User: Here is the target, an acyl carrier protein from Streptomycetaceae: MTETRNEVTRPSMTREEIVRALSDIVRDVTDLPSERIDENKAFVADLELDSLRMVQIVVAAEDRFGVTISEEKAWELRTVADAVTWIQDALEPAATHPEHRSRTAGPATSPATGDDR

The starting binder is this nanobody: DVQLVESGGGLVQPGGSLRLSCAASGFVSSIESMGWFRQAPGKEREFIGAIAIANGRTFYAVSVKGRFTISRDNSKNTLYLQMNSLRPEDTAVYYCAAWAHRPGTSGSEWYWGQGTLVTVSS

A model of the two together, with the target as the first chain:
């Protein structure tokens, strides 16, 4: 049924790991305690982010997750959950790009199991 | 710590152009992104645009997209704002800002310049 769904060029991340990593980025930019930051929080309405802080979050997320977030998309992501879901989809090459399994991205698949790497 | 000094502000007629500079000094290798803001009297500070240092990617507010261009000279650690087709509503104090990692700590922080005044008047 399922073929190779291994990560493209990034470590495999669960949704929970993406939430944690993105929340760390938001905490770093805002100085808010981590208990104030969860998936249901809106960046502007709940976390009171301005545009430069949003740009910084986008830049940090691009670096952390190895994704590219368009300017239009960056302004559309209203909540932490919206961003997490988008990042999760961007990290799943087979589900997001059904045309090719090995596009221009380098092979990130390794059959090694139970070991590092 | 990072120091930012803006320059290039002045009086210009509508339709004119002006180029602002922001010279960065100090621990410039820690800068992750830089940007421009403006504030007119009695108004909230408004984001203009930013550049990510790692990949040179630029972001612009809708109000200035197509008229303003951000660029950077890596050899001089200088951020530029080229402003074209200026309008009276562009009158403001323009601020340079940087997000940078502070050596000796685990965090990053904002650094701000003192601002340069741009007046667009007929």
């Amino acid at each position: 049924m399922t073929e190779t769904r291994n990560e493209v060029t990034r470590p495999s991340m669960t949704r929970e790991e993406i939430v944690r990593a993105l929340s760390d980025i938001v905490r770093d930019v805002t100085d808010l305690p981590s208990e104030r930051i969860d998936e249901n929080k809106a960046f502007v309405a709940d976390l009171e982010l301005d545009s430069l802080r949003m740009v910084q979050i986008v830049v940090a997320a691009e670096d952390r997750f190895g994704v590219t977030i368009s300017e239009e998309k960056a302004w559309e992501l209203r909540t932490v959950a919206d961003a997490v879901t988008w990042i999760q989809d961007a990290l799943e090459p087979a589900a997001t790009h059904p045309e090719h399994r090995s596009r221009t991205a380098g092979p990130a698949t390794s059959p090694a199991t139970g070991d590092d790497r | 710590d990072v120091q930012l000094v803006e320059s290039g502000g002045g009086l210009v007629q509508p339709g004119g152009s002006l180029r602002l500079s922001c010279a960065a000094s100090g621990f410039v290798s820690s800068i992750e992104s830089m940007g421009w803001f403006r504030q007119a009297p009695g108004k909230e500070r408004e984001f203009i645009g930013a550049i990510a240092i790692a990949n040179g990617r630029t972001f612009y507010a809708v109000s200035v997209k197509g008229r303003f261009t951000i660029s950077r000279d890596n050899s001089k650690n200088t951020l530029y704002l080229q402003m074209n087709s200026l309008r009276p509503e562009d009158t403001a104090v323009y601020y340079c800002a940087a997000w940078a990692h502070r050596p000796g700590t685990s965090g990053s922080e904002w650094y701000w310049g003192q601002g340069t005044l741009v007046t667009v008047s007929s």

Where is the site?

Expert: It is mostly helical, covering target residues Arg27 to Asp31 and parts of Asp50 to Glu62 and Ile69 to Trp75. Numbering is sequential along each chain, not by an antibody scheme. All structures and outcomes here are computed predictions, untested by experiment.

User: Does threonine in place of Asn55, in the binder's CDR2, give tighter binding?

Expert: The start has no reliable pose to show what Asn55 touches. Predicted binding is less tight. This candidate cannot be placed either, so the cause is unclear.

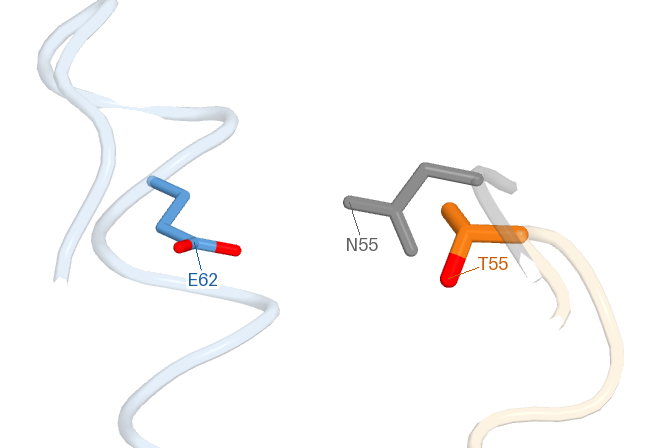
Threonine in place of Asn55 with target Glu62; old side chain gray, new orange, target residues blue. In every panel, a dashed line is a polar contact in that particular model; a bond that most other predictions lack is treated as absent in the text.

User: Should phenylalanine in place of Ala52 (CDR2), with isoleucine in place of Trp110 (CDR3), increase affinity?

Expert: No, a decrease is expected. Contacts are uncertain before and after, and neither replacement can be blamed alone.

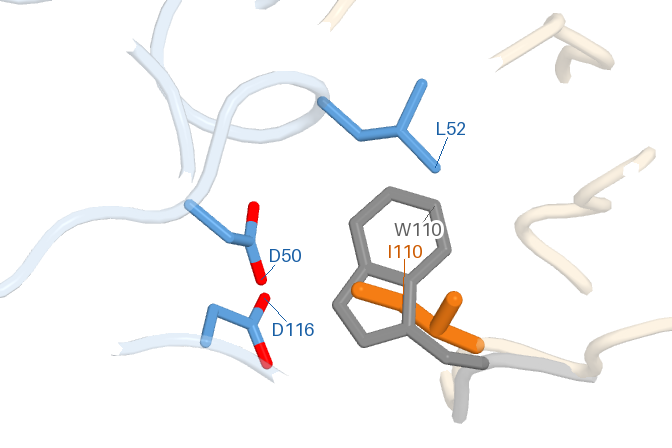
Isoleucine in place of Trp110, old binder overlaid on the new pose, with target Asp50 and Leu52.

User: Would leucine in place of Trp99, a CDR3 residue with unknown contacts, make binding worse or better?

Expert: Better, by prediction, making this the current lead. Leu99 rests against target Leu52, Arg53 and Gln56. A smaller hydrophobic side chain probably fits where tryptophan is too bulky.

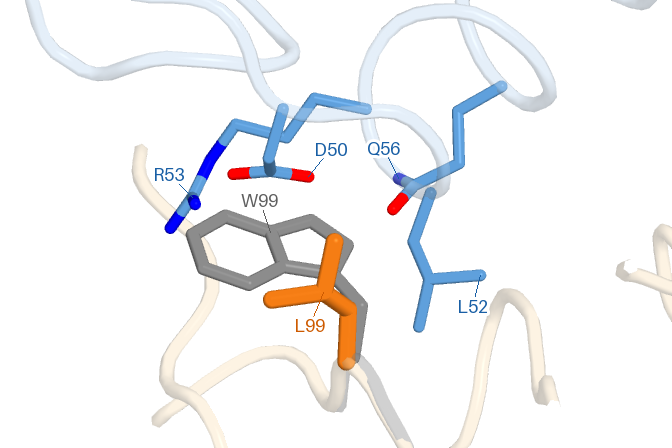
Leucine in place of Trp99, old binder overlaid on the new pose, with target Leu52, Arg53 and Gln56.

User: In CDR2, Phe59 lies against target Val55, Val58, Glu71 and Trp75. How does arginine in its place alter recognition?

Expert: Predicted recognition worsens greatly, with no dependable pose. A charged group probably suits this largely nonpolar patch poorly.

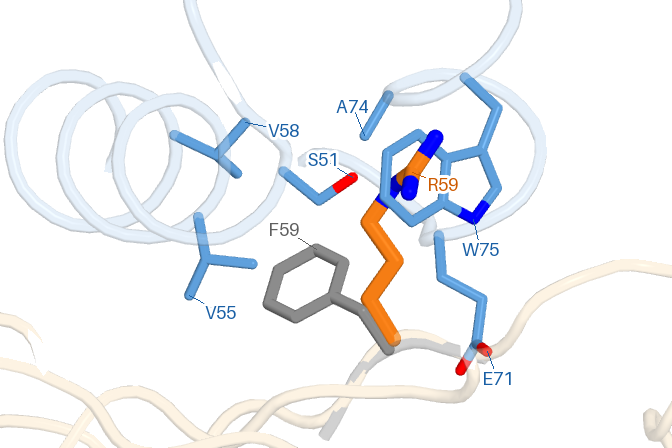
Arginine in place of Phe59, overlaid on the earlier pose, with target Val55, Val58 and Trp75.

User: Glu32 in CDR1 hydrogen-bonds to target Gln56. Does a candidate with serine there bind more tightly?

Expert: No, about as tightly in the model, so Glu32 stays. Serine touches Gln56 and preserves the bond, suggesting the charge is dispensable.

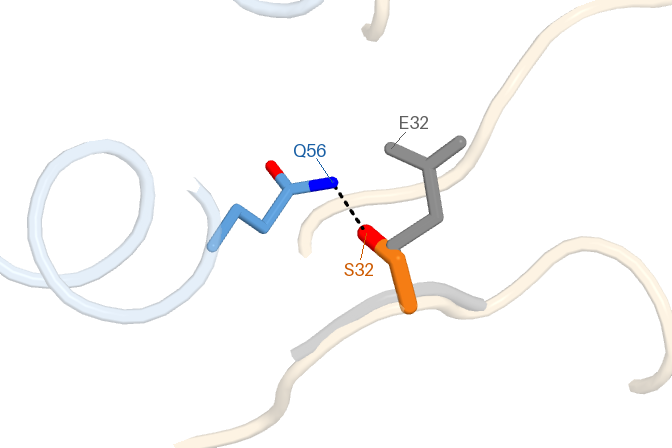
Serine in place of Glu32, with target Gln56.

User: Is threonine in place of the binder's Phe59, on that nonpolar patch, expected to increase affinity?

Expert: No, a large decrease is expected, and the pose becomes uncertain. Threonine is probably too short and polar to substitute for the ring.

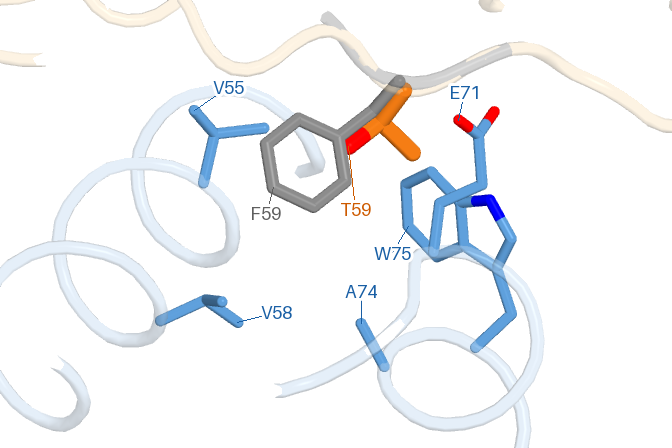
Threonine in place of Phe59, overlaid on the earlier pose, with target Val55, Val58 and Trp75.

User: The backbone of Ser108, in CDR3, hydrogen-bonds to target Arg53. Would valine there be worse or better?

Expert: Neither, by prediction, so serine stays. The bond persists, presumably because it needs no particular side chain. Binder Ser33 gains packing with target Leu52, while binder Phe59 loses it with target Glu71.

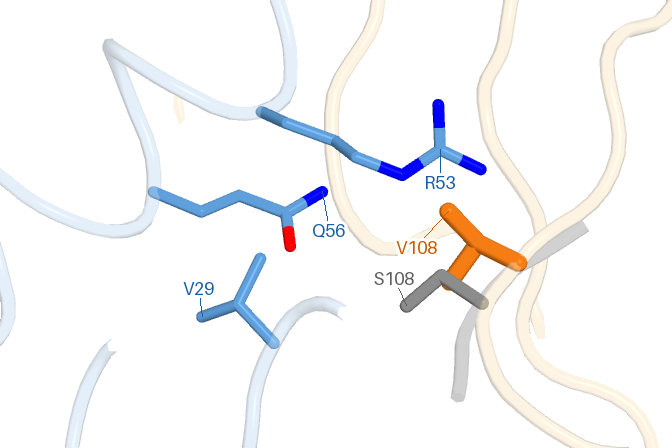
Valine in place of Ser108, with target Val29, Arg53 and Gln56.

User: Arg57 in CDR2 forms a salt bridge with target Glu62 and hydrogen-bonds to target Ile69's backbone. How does glutamate there alter recognition?

Expert: Modelled recognition worsens sharply, leaving no trustworthy pose. Glutamate cannot donate that hydrogen bond and probably repels Glu62.

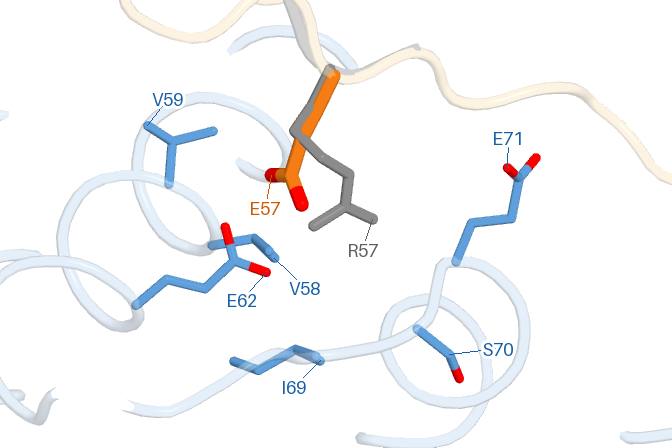
Glutamate in place of Arg57, overlaid on the earlier pose, with target Glu62 and Ile69.

User: Thr58 (CDR2) grazes target Glu71, and Ala97 (CDR3) grazes target Leu52. Is binding tighter with asparagine in place of Thr58 and leucine in place of Ala97?

Expert: No, it is predicted to be less tight, with the pose unresolved. Leucine may crowd the interface, but either replacement could be responsible.

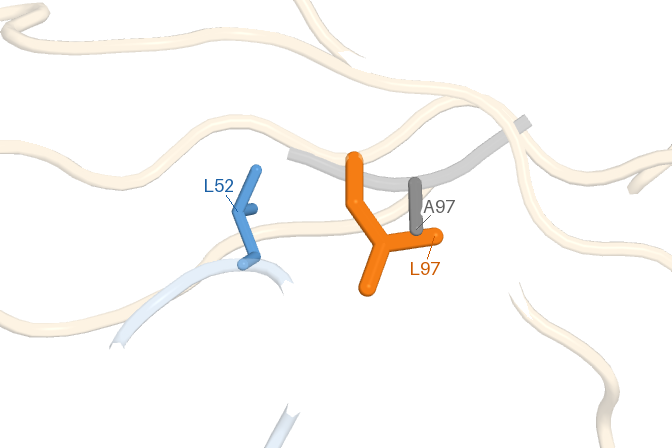
Leucine in place of Ala97, with target Leu52.

User: Should tyrosine in place of the binder's Phe59, against the target's valines and Trp75, raise affinity?

Expert: No, a steep drop is expected, with no convincing pose. Tyrosine adds only a hydroxyl, so the patch may lack room or a partner for it.

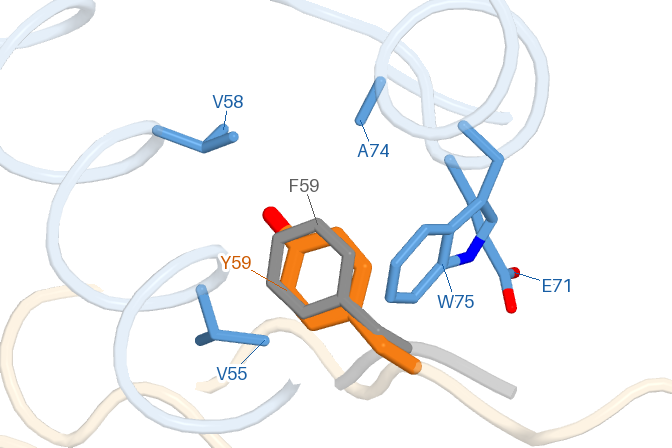
Tyrosine in place of Phe59, with target Val55, Val58 and Trp75.

User: In the current lead, Asn55 only brushes target Val59 and Glu62. Would tyrosine there make binding worse or better?

Expert: Neither, in the model, so it is not kept. Tyrosine leans on target Val59 and Asp63. Losses may offset that: binder Glu32's bond and Leu99's packing with target Gln56, and binder Phe59's packing with target Trp75.

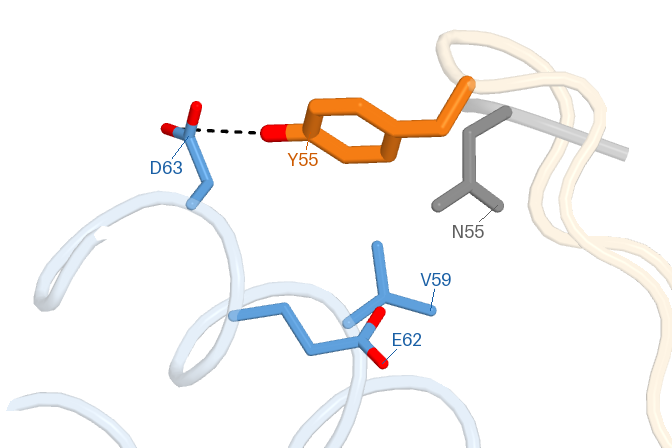
Tyrosine in place of Asn55, with target Val59, Glu62 and Asp63.

User: Binder Trp110 hydrogen-bonds to target Asp50 and presses against it and target Leu52. How does asparagine in its place alter recognition?

Expert: Predicted recognition improves greatly, and this becomes the current lead. Asn110 hydrogen-bonds to target Asp50 and Arg53, although binder Glu32 loses its bond to target Gln56. A compact amide that both donates and accepts probably suits these oppositely charged neighbours.

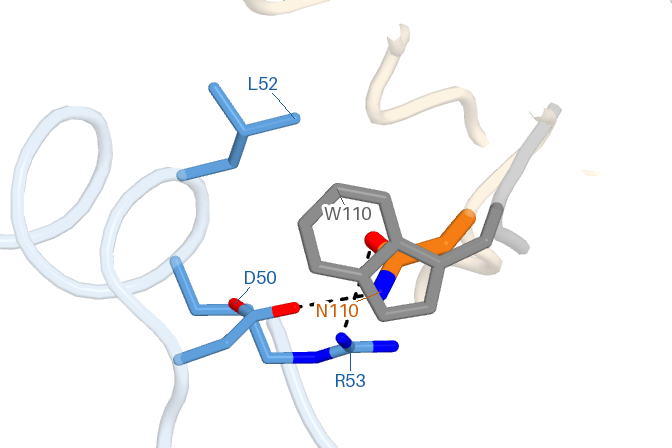
Asparagine in place of Trp110, with target Asp50, Leu52 and Arg53.

User: Ser33 (CDR1) hydrogen-bonds to target Leu52's backbone, and His101 (CDR3) skims target Asp28. Is binding tighter with valine in place of Ser33 and arginine in place of His101?

Expert: Yes, tighter by prediction, so both join the current lead. Val33 nestles against target Leu52, Val55 and Gln56, while Arg101 makes no lasting contact. Binder Gly107 and Ser108 gain backbone-to-backbone hydrogen bonds with target Asp28 and Val29, respectively. Hydrophobic packing or a better-seated loop could explain the gain, but the replacements' effects are not separated.

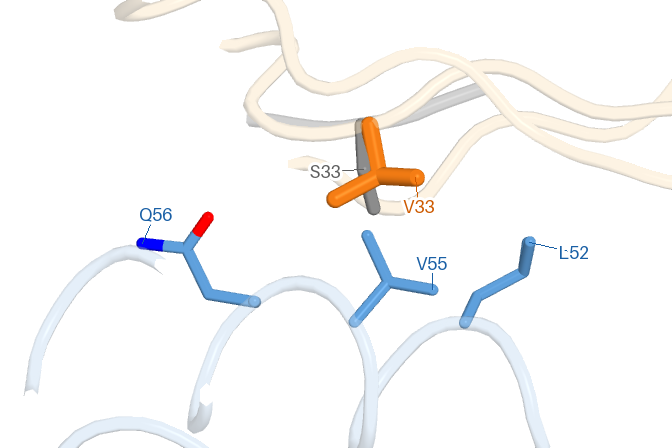
Valine in place of Ser33, with target Leu52, Val55 and Gln56.

User: Gly35 in CDR1 hardly reaches target Leu52. Is isoleucine there expected to increase affinity?

Expert: No, a large decrease is expected. Isoleucine meets target Ser51 and Leu52, but the pose shifts and those new backbone bonds disappear. The added bulk probably pushes the target out of position.

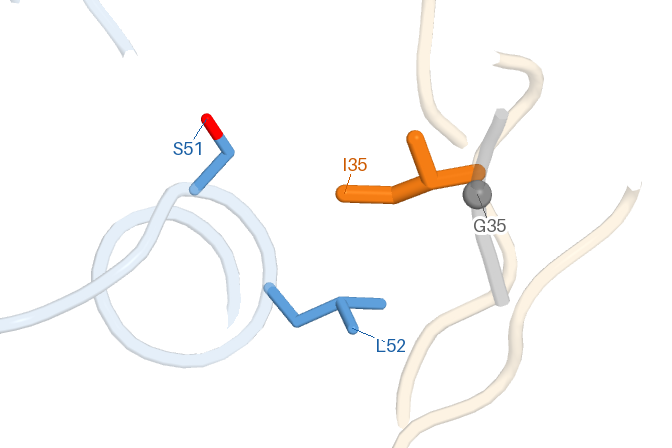
Isoleucine in place of Gly35, with target Ser51 and Leu52.

User: Binder Arg57 holds target Glu62 and Ile69, and binder Phe59 covers the nonpolar patch. Would tyrosine in place of Arg57, with tryptophan in place of Phe59, be worse or better?

Expert: Worse, by prediction. Tyr57 contacts target Val55, Val58 and Val59 and bonds to target Glu71's backbone, while Trp59 spreads across the patch to target Met54 and Ala74. Binder Arg101 gains a bond to target Asp28's backbone as binder Gly107 loses its own, and binder Ala52 leaves target Val59. Losing the salt bridge may outweigh the added packing, though neither replacement is isolated.

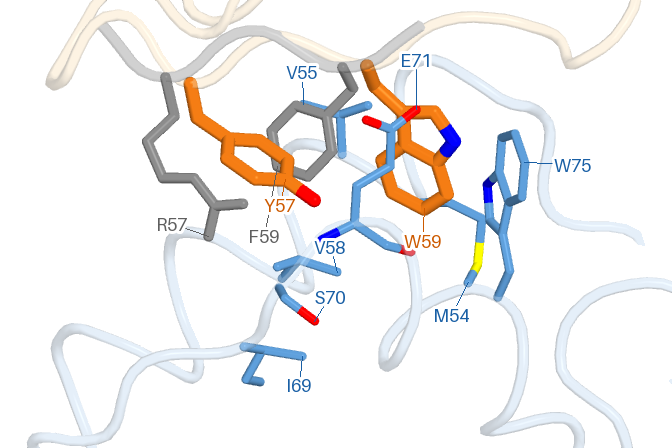
Tyrosine and tryptophan in place of Arg57 and Phe59, with target Met54, Val55, Val58, Glu71 and Trp75.

User: How does glutamine in place of the binder's Asn55, lightly touching target Val59 and Glu62, alter recognition?

Expert: Modelled recognition is essentially unchanged, so asparagine stays. The longer amide contacts target Val59 and hydrogen-bonds to target Asp63, perhaps offset by binder Gly107 losing its bond to target Asp28.

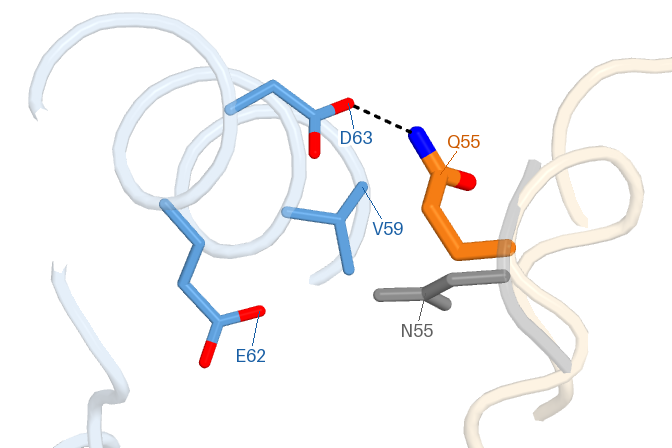
Glutamine in place of Asn55, with target Val59, Glu62 and Asp63.

User: Binder Ser108 now bonds through its backbone to target Val29 and Arg53. Does leucine there tighten binding?

Expert: No, predicted binding is about as tight, so serine stays. Leucine keeps the Arg53 bond and trades the Val29 bond for packing. Binder Glu32 and Leu99 lose their packing with target Gln56, and binder Gly107 its bond to target Asp28. Gains and losses apparently balance.

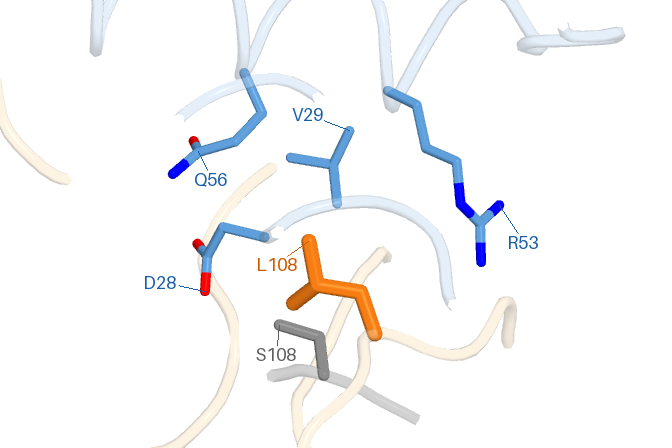
Leucine in place of Ser108, with target Asp28, Val29, Arg53 and Gln56.

User: Which candidate ranks highest overall?

Expert: The one with leucine in place of Trp99, asparagine in place of Trp110, valine in place of Ser33 and arginine in place of His101. Its interface is confidently modelled, and it is predicted to bind far better than the start.

Its sequence is: DVQLVESGGGLVQPGGSLRLSCAASGFVSSIEVMGWFRQAPGKEREFIGAIAIANGRTFYAVSVKGRFTISRDNSKNTLYLQMNSLRPEDTAVYYCAALARRPGTSGSENYWGQGTLVTVSS

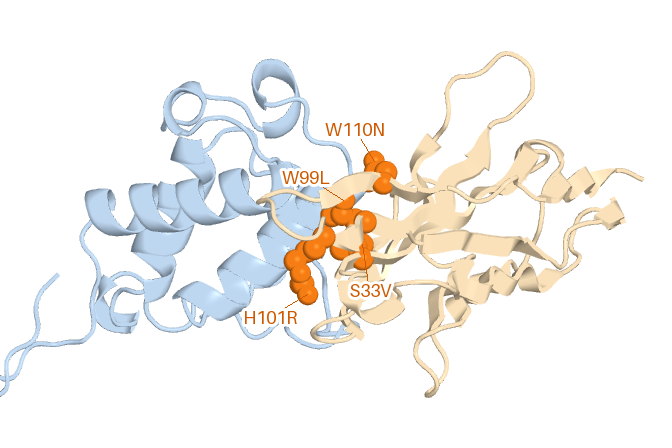
The final complex, target pale blue and binder pale orange, with side chains that differ from the start as orange spheres.

User: What does this target want from a binder?

Expert: The predictions favor a closely fitted hydrophobic centre. Binder Val33, Leu99 and framework Phe37 surround target Leu52, while binder Phe59 covers target Val55, Val58, Val59 and Trp75, with framework Phe47 also against Trp75.

Around it, they favor matched polar partners: binder Arg57 for target Glu62, framework Lys65 for target Glu71, and a small amide at binder position 110 for target Asp50 and Arg53. The CDR3 backbone pairs with target Asp28 and Val29.

Binder positions 32, 55 and 108 tolerate some replacements without predicted gain, although threonine at 55 ranks below the start. The predictions argue against bulk at binder position 35, tryptophan at 99 or 110, negative charge at 57, and polar or charged groups at 59, even tyrosine's hydroxyl.